How does a protein take hold of a patch made largely of loops and small side chains? This site, on a polymerase beta nucleotidyltransferase domain-containing protein from Pseudomonadota, combines part of a helix, a short stretch of strand and neighboring loops, with acidic residues scattered among nonpolar ones. The binder is a nanobody. All structures and changes in binding here come from computation, not experiment.

The target: MNIEDMKNAVAKWAVTEPIIRKAYVFGSRVRGTHKPNSDLDVAVEIYTLLGDENPLTTWICEAQRLKASIAGIVPMIIDLYWYGGAIETPCVHAGLQDGNIMVFDAEAALPT

The starting nanobody: EVQLVESGGGLVQAGGSLRLSCVASGITLSDYMGAWYRQPPGNERDWVATILGGTTYYADSVKGRFTVSRDNAKNTLYLQMNSLEPEDTATYYCWDTKNQIWGQGTLVTVSS

In silico complex, binder last:
Amino acid sequence: MNIEDMKNAVAKWAVTEPIIRKAYVFGSRVRGTHKPNSDLDVAVEIYTLLGDENPLTTWICEAQRLKASIAGIVPMIIDLYWYGGAIETPCVHAGLQDGNIMVFDAEAALPT
Amino acid sequence: EVQLVESGGGLVQAGGSLRLSCVASGITLSDYMGAWYRQPPGNERDWVATILGGTTYYADSVKGRFTVSRDNAKNTLYLQMNSLEPEDTATYYCWDTKNQIWGQGTLVTVSS
């Protein structure tokens, strides 16, 4: 599966999930340093569900469901991460800074 | 009072058509992501269709039969359902990403 197919598969997944604000592919497969059996690293920014205090609360409650959902659609082993910015998620932030491709933005059609 | 209200459900024979409407009350729908989901009896809620910035996406099970659309002048999200099958029997829900709210649902029953 090439990187374009991976991008399209992750985007196809993200449109089915109402809580996903943005999705990124990153890690060794984006940098071209991966082994043949490397996982695909995916990071998501999410909305806070009604009744939750913040996106971390929503992530804690939804992470297992989201991981099962993407595994059912994307034909690869996925490492799925929540991205909450440099302070909340510094390791994911560093990984995204090393190279990423944004594959989905729920707000892409917003007027500017 | 802020809510999304689905309508247009009912009993229909297999092969028939229905158009569902989702009218926003107390809020204005936007041009970015809106979606339809359905909950078959005794099952979990499944994704059906998404409209994002004029682009439409469909679950494989409904592709070619269902059409999602939006009319912002009427503050309404639509789902046109053609060639209905008994497997389409479910309560249908709409989602609007800008306002982060669900509709209350409308029941569609497809008889063989």
């Amino acid at each position: 599966m090439n990187i374009e197919d991976m991008k399209n598969a992750v985007a196809k997944w993200a449109v089915t999930e109402p809580i996903i604000r943005k999705a990124y592919v990153f890690g060794s497969r984006v940098r071209g340093t991966h082994k043949p059996n490397s996982d695909l690293d995916v990071a998501v920014e999410i909305y806070t569900l009604l009744g939750d205090e913040n996106p971390l609360t929503t992530w804690i409650c939804e992470a297992q469901r989201l991981k099962a959902s993407i595994a059912g659609i994307v034909p690869m082993i996925i490492d799925l991460y929540w991205y909450g910015g440099a302070i909340e998620t510094p390791c994911v932030h560093a990984g995204l800074q090393d190279g990423n491709i944004m594959v989905f933005d729920a707000e892409a059609a917003l007027p500017t | 009072e802020v809510q999304l209200v689905e309508s247009g459900g009912g009993l229909v024979q297999a092969g028939g058509s229905l158009r569902l409407s989702c009218v926003a009350s107390g809020i204005t729908l936007s041009d970015y992501m809106g979606a339809w989901y359905r909950q078959p009896p005794g099952n979990e809620r499944d994704w059906v269709a998404t409209i994002l910035g004029g682009t439409t996406y469909y679950a494989d099970s409904v592709k070619g039969r269902f059409t999602v659309s939006r009319d912002n002048a009427k503050n309404t999200l639509y789902l046109q359902m053609n060639s209905l099958e008994p497997e389409d029997t479910a309560t249908y829900y709409c989602w609007d990403t800008k306002n982060q709210i669900w509709g209350q649902g409308t029941l569609v029953t497809v008889s063989s």

Numbering runs sequentially along each chain, without an antibody scheme. Mutations are always in the nanobody, and the residues they touch are the target's. Each variant is built from and compared with the parent sequence, the best design so far.

We begin with leucine 52 to tyrosine, in CDR2, where the leucine rests on Ala106. This appears to enhance predicted binding, and the variant becomes the parent sequence. The pose shifts, and the tyrosine lies against Val15 and Phe104 and hydrogen-bonds to the backbone of Asp105. A ring with a polar tip probably suits this mix of greasy side chains and accessible backbone.

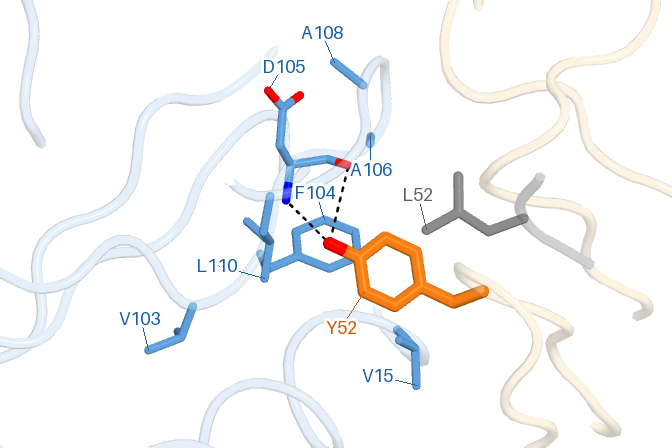
Leucine 52 to tyrosine near the target's Val15, Phe104 and Asp105, with the old side chain gray, the new one orange and the target blue. Each close-up shows one of several predicted models, with close polar atoms joined by dashes; the text counts only contacts that most of the models share.

In CDR3, threonine 97 to methionine is paired with glutamine 100 to methionine. Both original residues touch Tyr47, and the threonine also meets Ala106. Under these mutations, modeled binding is far worse. No reliable pose emerges, so the cause is unclear.

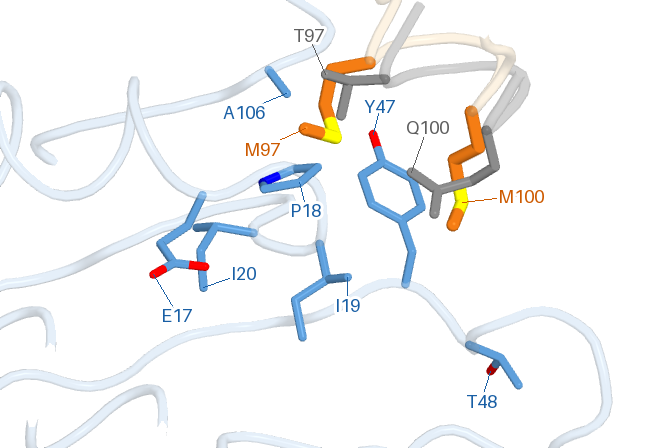
Threonine 97 and glutamine 100 to methionine, overlaid on the parent's pose near the target's Pro18 and Tyr47.

Tyrosine 32 to asparagine, in CDR1, comes with threonine 97 to isoleucine. The tyrosine covers Ala108 and Ala109, the threonine Tyr47 and Ala106. Interaction is predicted to be disfavored. Isoleucine keeps the threonine's partners, but asparagine only grazes the target, perhaps being too short and polar for an alanine-rich loop.

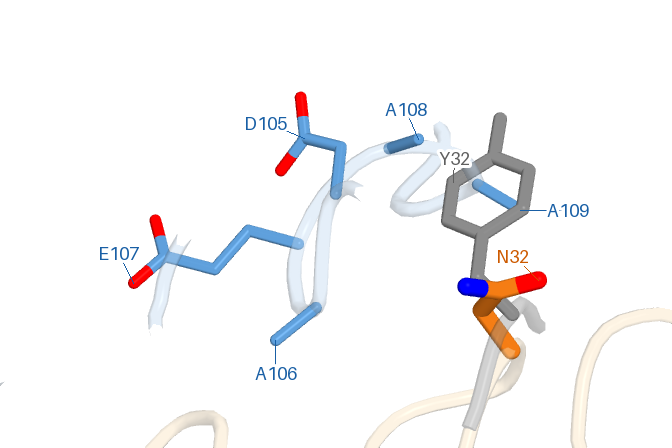
Tyrosine 32 to asparagine beside the target's Ala106, Ala108 and Ala109.

Next come threonine 50 to methionine, in CDR2, and lysine 98 to arginine, in CDR3. The threonine touches Val15 and hydrogen-bonds to its backbone, while the lysine leans on Glu107. With this pair, the modeled nanobody grips far worse. Its placement is uncertain, though methionine could not supply the threonine's hydroxyl bond.

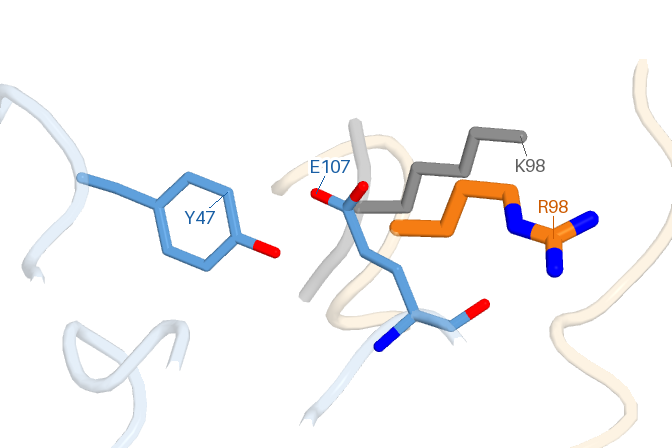
Lysine 98 to arginine, overlaid on the parent's pose by the target's Tyr47 and Glu107.

Tyrosine 52 to leucine, again with lysine 98 to arginine, alters the residues facing Val15, Phe104 and Asp105 on one hand and Glu107 on the other. Per the model, binding moves downward. Leucine merely brushes the strand and arginine finds no stable partner, so either could contribute.

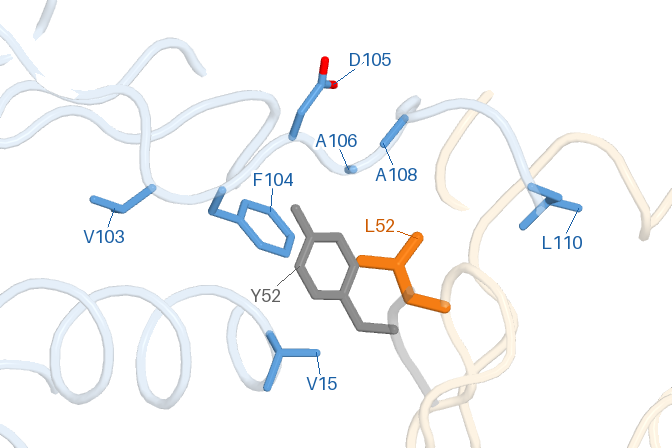
Tyrosine 52 to leucine near the target's Val15, Phe104 and Asp105.

Threonine 50 to isoleucine and threonine 97 to aspartate replace the side chains on Val15 and on Tyr47 and Ala106, respectively. Predicted engagement fades sharply, leaving no trustworthy pose. A negative charge may be unwelcome near this acidic stretch, but the two mutations cannot be separated.

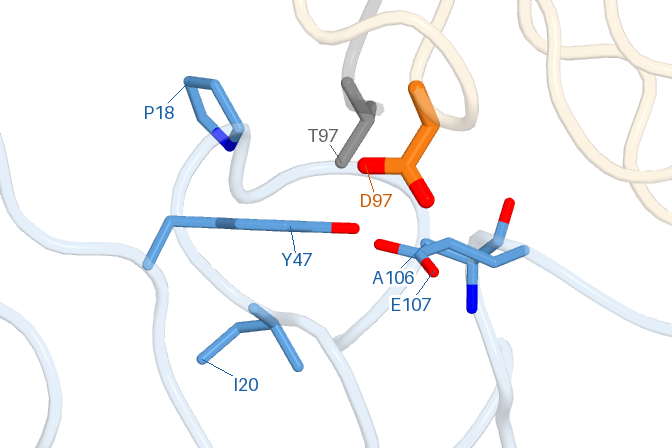
Threonine 97 to aspartate, overlaid on the parent's pose among the target's Pro18, Tyr47 and Ala106.

Now the model takes tryptophan 95 to phenylalanine with threonine 97 to arginine. In CDR3, the tryptophan sits on Pro18 and the threonine on Tyr47 and Ala106. The pair appears to enhance predicted binding greatly, and both mutations enter the parent sequence. Phenylalanine stays on Pro18. Arginine lies along Pro18, Tyr47, Phe104 and Ala106 and hydrogen-bonds to the backbone of Ala14, Val15, Glu17 and Ile20, while the nanobody's Thr50 loses its bond to Val15. Carbonyls at the end of a helix are natural partners for arginine's positive tip, a plausible source of the gain, although the smaller ring may help too.

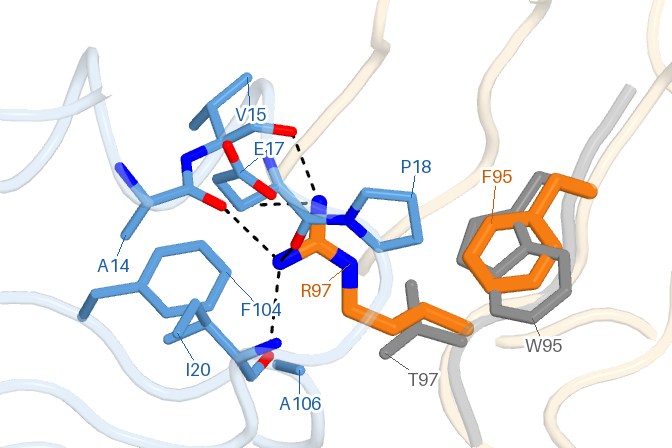
Threonine 97 to arginine and tryptophan 95 to phenylalanine by the target's Ala14, Val15, Glu17, Pro18 and Ile20.

Methionine 33 to phenylalanine, in CDR1, accompanies tyrosine 52 to phenylalanine. Both original residues touch Phe104; the methionine also reaches Ala106, and the tyrosine bonds to Asp105. Under this pair, computed binding is worse. The new ring at 33 keeps only Phe104, and the one at 52 meets Leu110 instead of the strand, suggesting that the hydroxyl helps hold it in place.

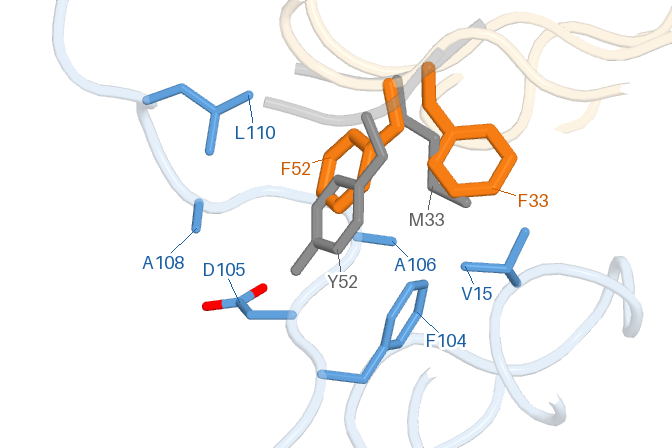
Tyrosine 52 and methionine 33 to phenylalanine near the target's Phe104, Asp105 and Leu110.

Lysine 98 to arginine is then tried alone, at the contact with Glu107. The model expects interaction to be disfavored. Arginine still touches Glu107, so local chemistry explains little, but the nanobody's Tyr32, Met33 and Tyr52 each lose some packing.

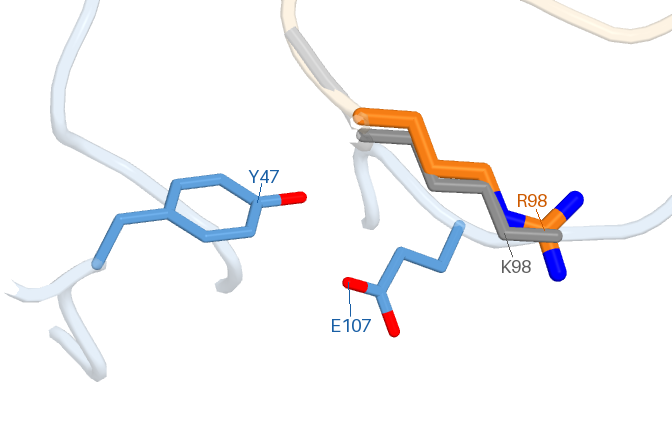
Lysine 98 to arginine beside the target's Tyr47 and Glu107.

Tyrosine 52 to leucine and arginine 97 to threonine restore the starting residues where the parent bonds to Asp105 and to the backbone around the helix end. With both, the nanobody is predicted to grip worse. Leucine keeps just Phe104 and threonine just Tyr47. The nanobody's Thr50 regains its bond to Val15, evidently too little to compensate.

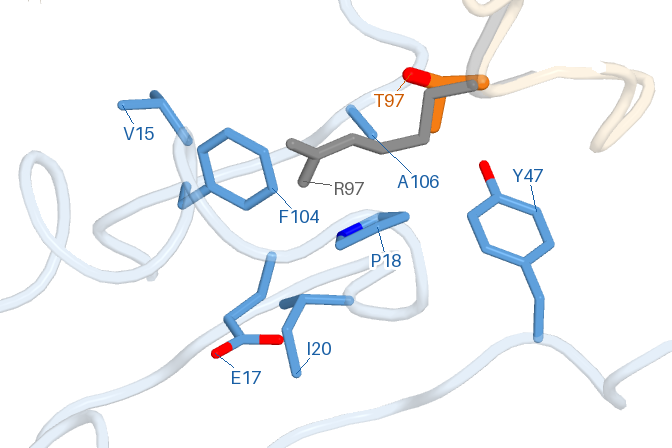
Arginine 97 to threonine near the target's Val15, Glu17, Ile20 and Tyr47.

Phenylalanine 95 to tyrosine and arginine 97 to asparagine change the ring on Pro18 and the side chain that reaches the helix end. Modeled binding moves steeply downward. Tyrosine adds a hydrogen bond to the Pro18 backbone, while the nanobody's Gln100 loses its own. Asparagine touches Ala106 and makes a backbone hydrogen bond with Tyr47, but is probably too short to stand in for arginine.

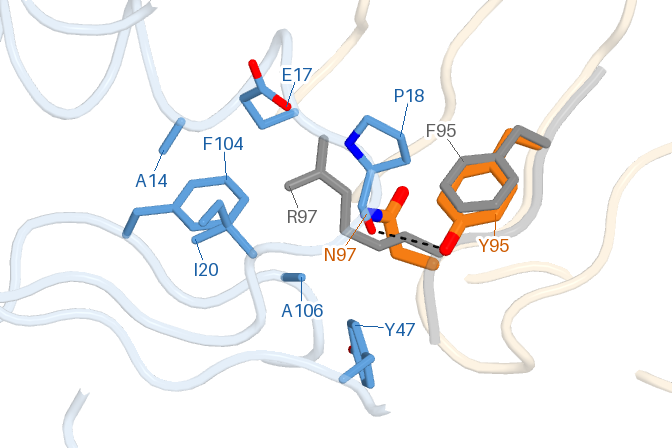
Arginine 97 to asparagine and phenylalanine 95 to tyrosine near the target's Pro18, Tyr47 and Ala106.

Tyrosine 32 to isoleucine is combined with threonine 50 to serine. Here the tyrosine spans Glu107 to Ala109, and the threonine touches Val15. Predicted engagement intensifies, and both mutations are carried forward. Isoleucine settles on Ala106, Ala108 and Ala109, while serine hardly reaches Val15 and the nanobody's Tyr52 regains it. A compact nonpolar side chain may fit the alanines better, or serine may make useful room.

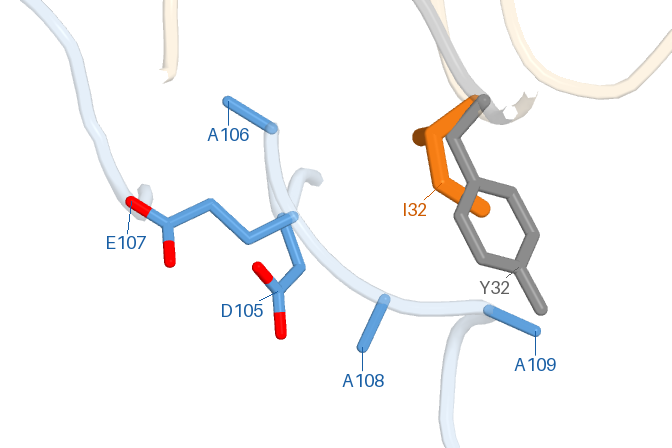
Tyrosine 32 to isoleucine against the target's Ala106, Ala108 and Ala109.

The next model has glycine 34 to serine, at a CDR1 position with no lasting target contact, plus lysine 98 to arginine, opposite Glu107. This appears to impair predicted binding. Serine gains no partner, and arginine only skims Tyr47 and Glu107. That looser contact may matter, as may crowding within the nanobody.

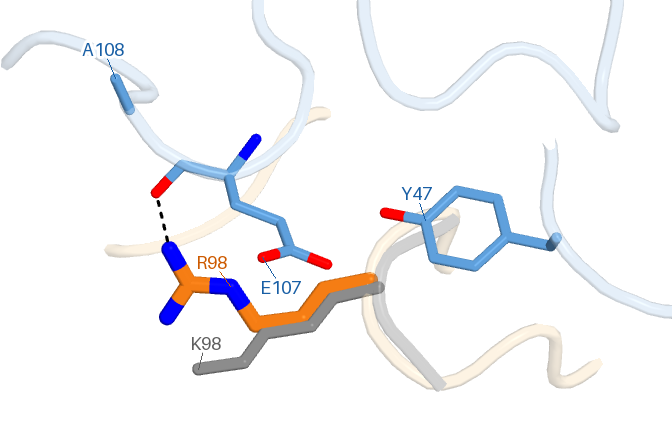
Lysine 98 to arginine near the target's Tyr47, Glu107 and Ala108.

Tyrosine 57 to glycine, in CDR2, and phenylalanine 95 to tyrosine involve the rings on Val15 and Pro18. Under these mutations, computed binding is much worse, with no dependable pose. Glycine would uncover part of Val15, but tyrosine at 95 also featured in an earlier large decline, so the blame is unresolved.

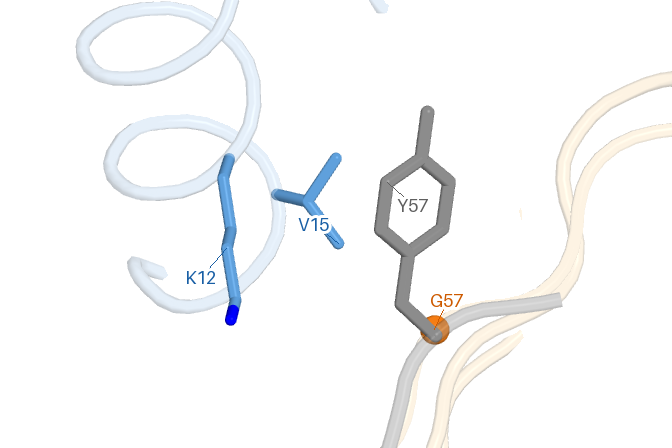
Tyrosine 57 to glycine, overlaid on the parent's pose by the target's Lys12 and Val15.

Lysine 98 to arginine returns alone on the current parent, whose lysine still meets Glu107. Interaction is expected to be essentially unaffected, and the parent keeps lysine. Arginine preserves both the contact and the charge. Its effect seems to depend on the surrounding sequence, but neither solo test favors it.

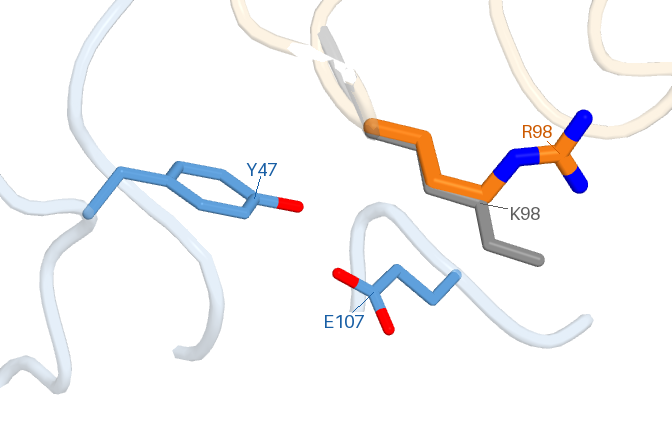
Lysine 98 to arginine next to the target's Tyr47 and Glu107.

Tyrosine 52 to leucine with arginine 97 to threonine is also repeated, at the residues bonded to Asp105 and the helix end. With these, the modeled nanobody grips far worse. Leucine scarcely touches the target, threonine holds only Tyr47, and the nanobody's Lys98 leaves Glu107. The larger drop may reflect how much this parent leans on those backbone bonds.

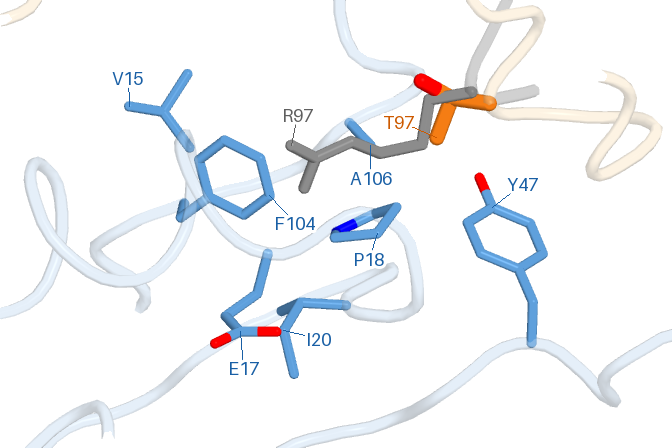
Arginine 97 to threonine among the target's Val15, Pro18, Ile20 and Tyr47.

Isoleucine 32 to phenylalanine and tyrosine 52 to isoleucine change the residues on the alanine loop and on Val15, Phe104 and Asp105. Per the model, binding falls a long way. The pose shifts, leaving phenylalanine just within reach of Leu110 and isoleucine on Ala109. Losing the tyrosine's hold on the strand may let the nanobody slide.

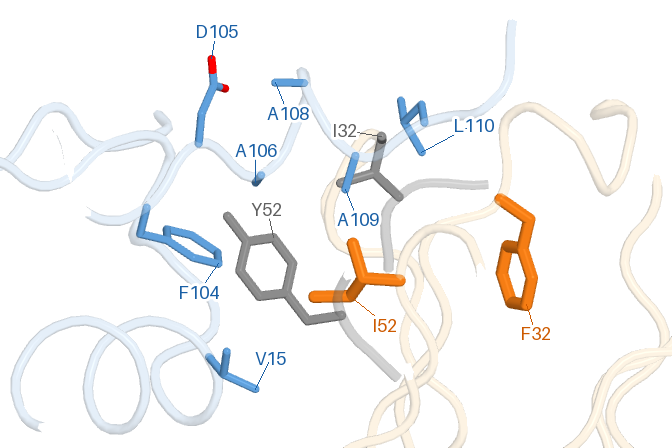
Tyrosine 52 to isoleucine and isoleucine 32 to phenylalanine near the target's Phe104, Ala109 and Leu110.

Isoleucine 32 to valine, again with tyrosine 52 to isoleucine, probes the same contacts with the alanines and the strand. Predicted engagement fades markedly. Valine makes no consistent contact, and isoleucine retains only Phe104. Since these two variants share the mutation at 52, neither shows how position 32 would fare alone.

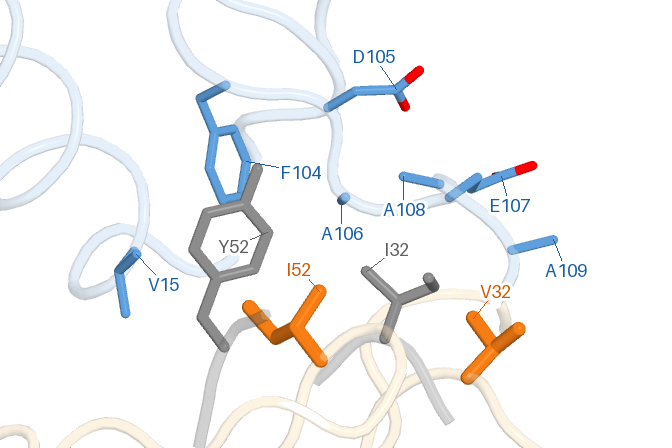
Tyrosine 52 to isoleucine and isoleucine 32 to valine near the target's Phe104, Ala106 and Ala108.

The best design overall carries Ile32, Ser50, Tyr52, Phe95 and Arg97. It is predicted to bind far better than the start, with a confidently modeled interface.

Its sequence: EVQLVESGGGLVQAGGSLRLSCVASGITLSDIMGAWYRQPPGNERDWVASIYGGTTYYADSVKGRFTVSRDNAKNTLYLQMNSLEPEDTATYYCFDRKNQIWGQGTLVTVSS

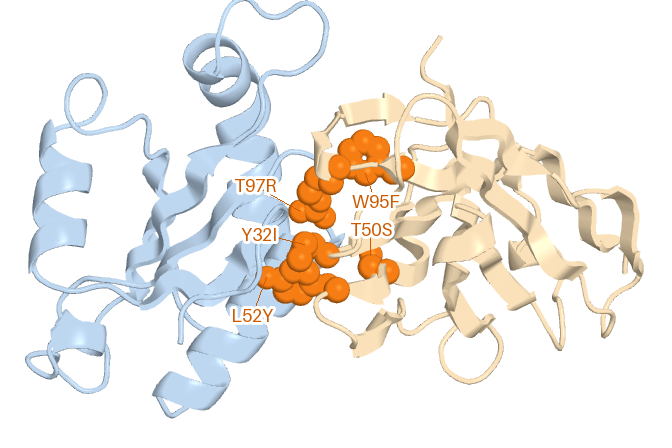
The final complex, with the target pale blue, the nanobody pale orange and side chains that differ from the start as orange spheres.

For this target, the predictions favor side chains that pack and bond to backbone at once. Arginine at nanobody position 97 reaches the target's backbone at Ala14, Val15, Glu17 and Ile20, and tyrosine at 52 covers Val15 and Phe104 while bonding to Asp105. Around them, the nanobody's aromatic Tyr37, Phe95 and Trp102 enclose the target's Pro18, and its Trp47 and Tyr57 rest on Val15. Tyr37 and Gln100 add bonds to the target's backbone at Thr16 and Pro18.

The favored design also has a compact nonpolar isoleucine at 32 for the alanine loop, methionine at 33 against Phe104, a small residue at 50 and lysine at 98 beside Glu107. The predictions discourage shorter or acidic residues at 97, loss of the tyrosine at 52, bulk at 50, tyrosine at 95 and glycine at 57, though most of these warnings come from paired mutations.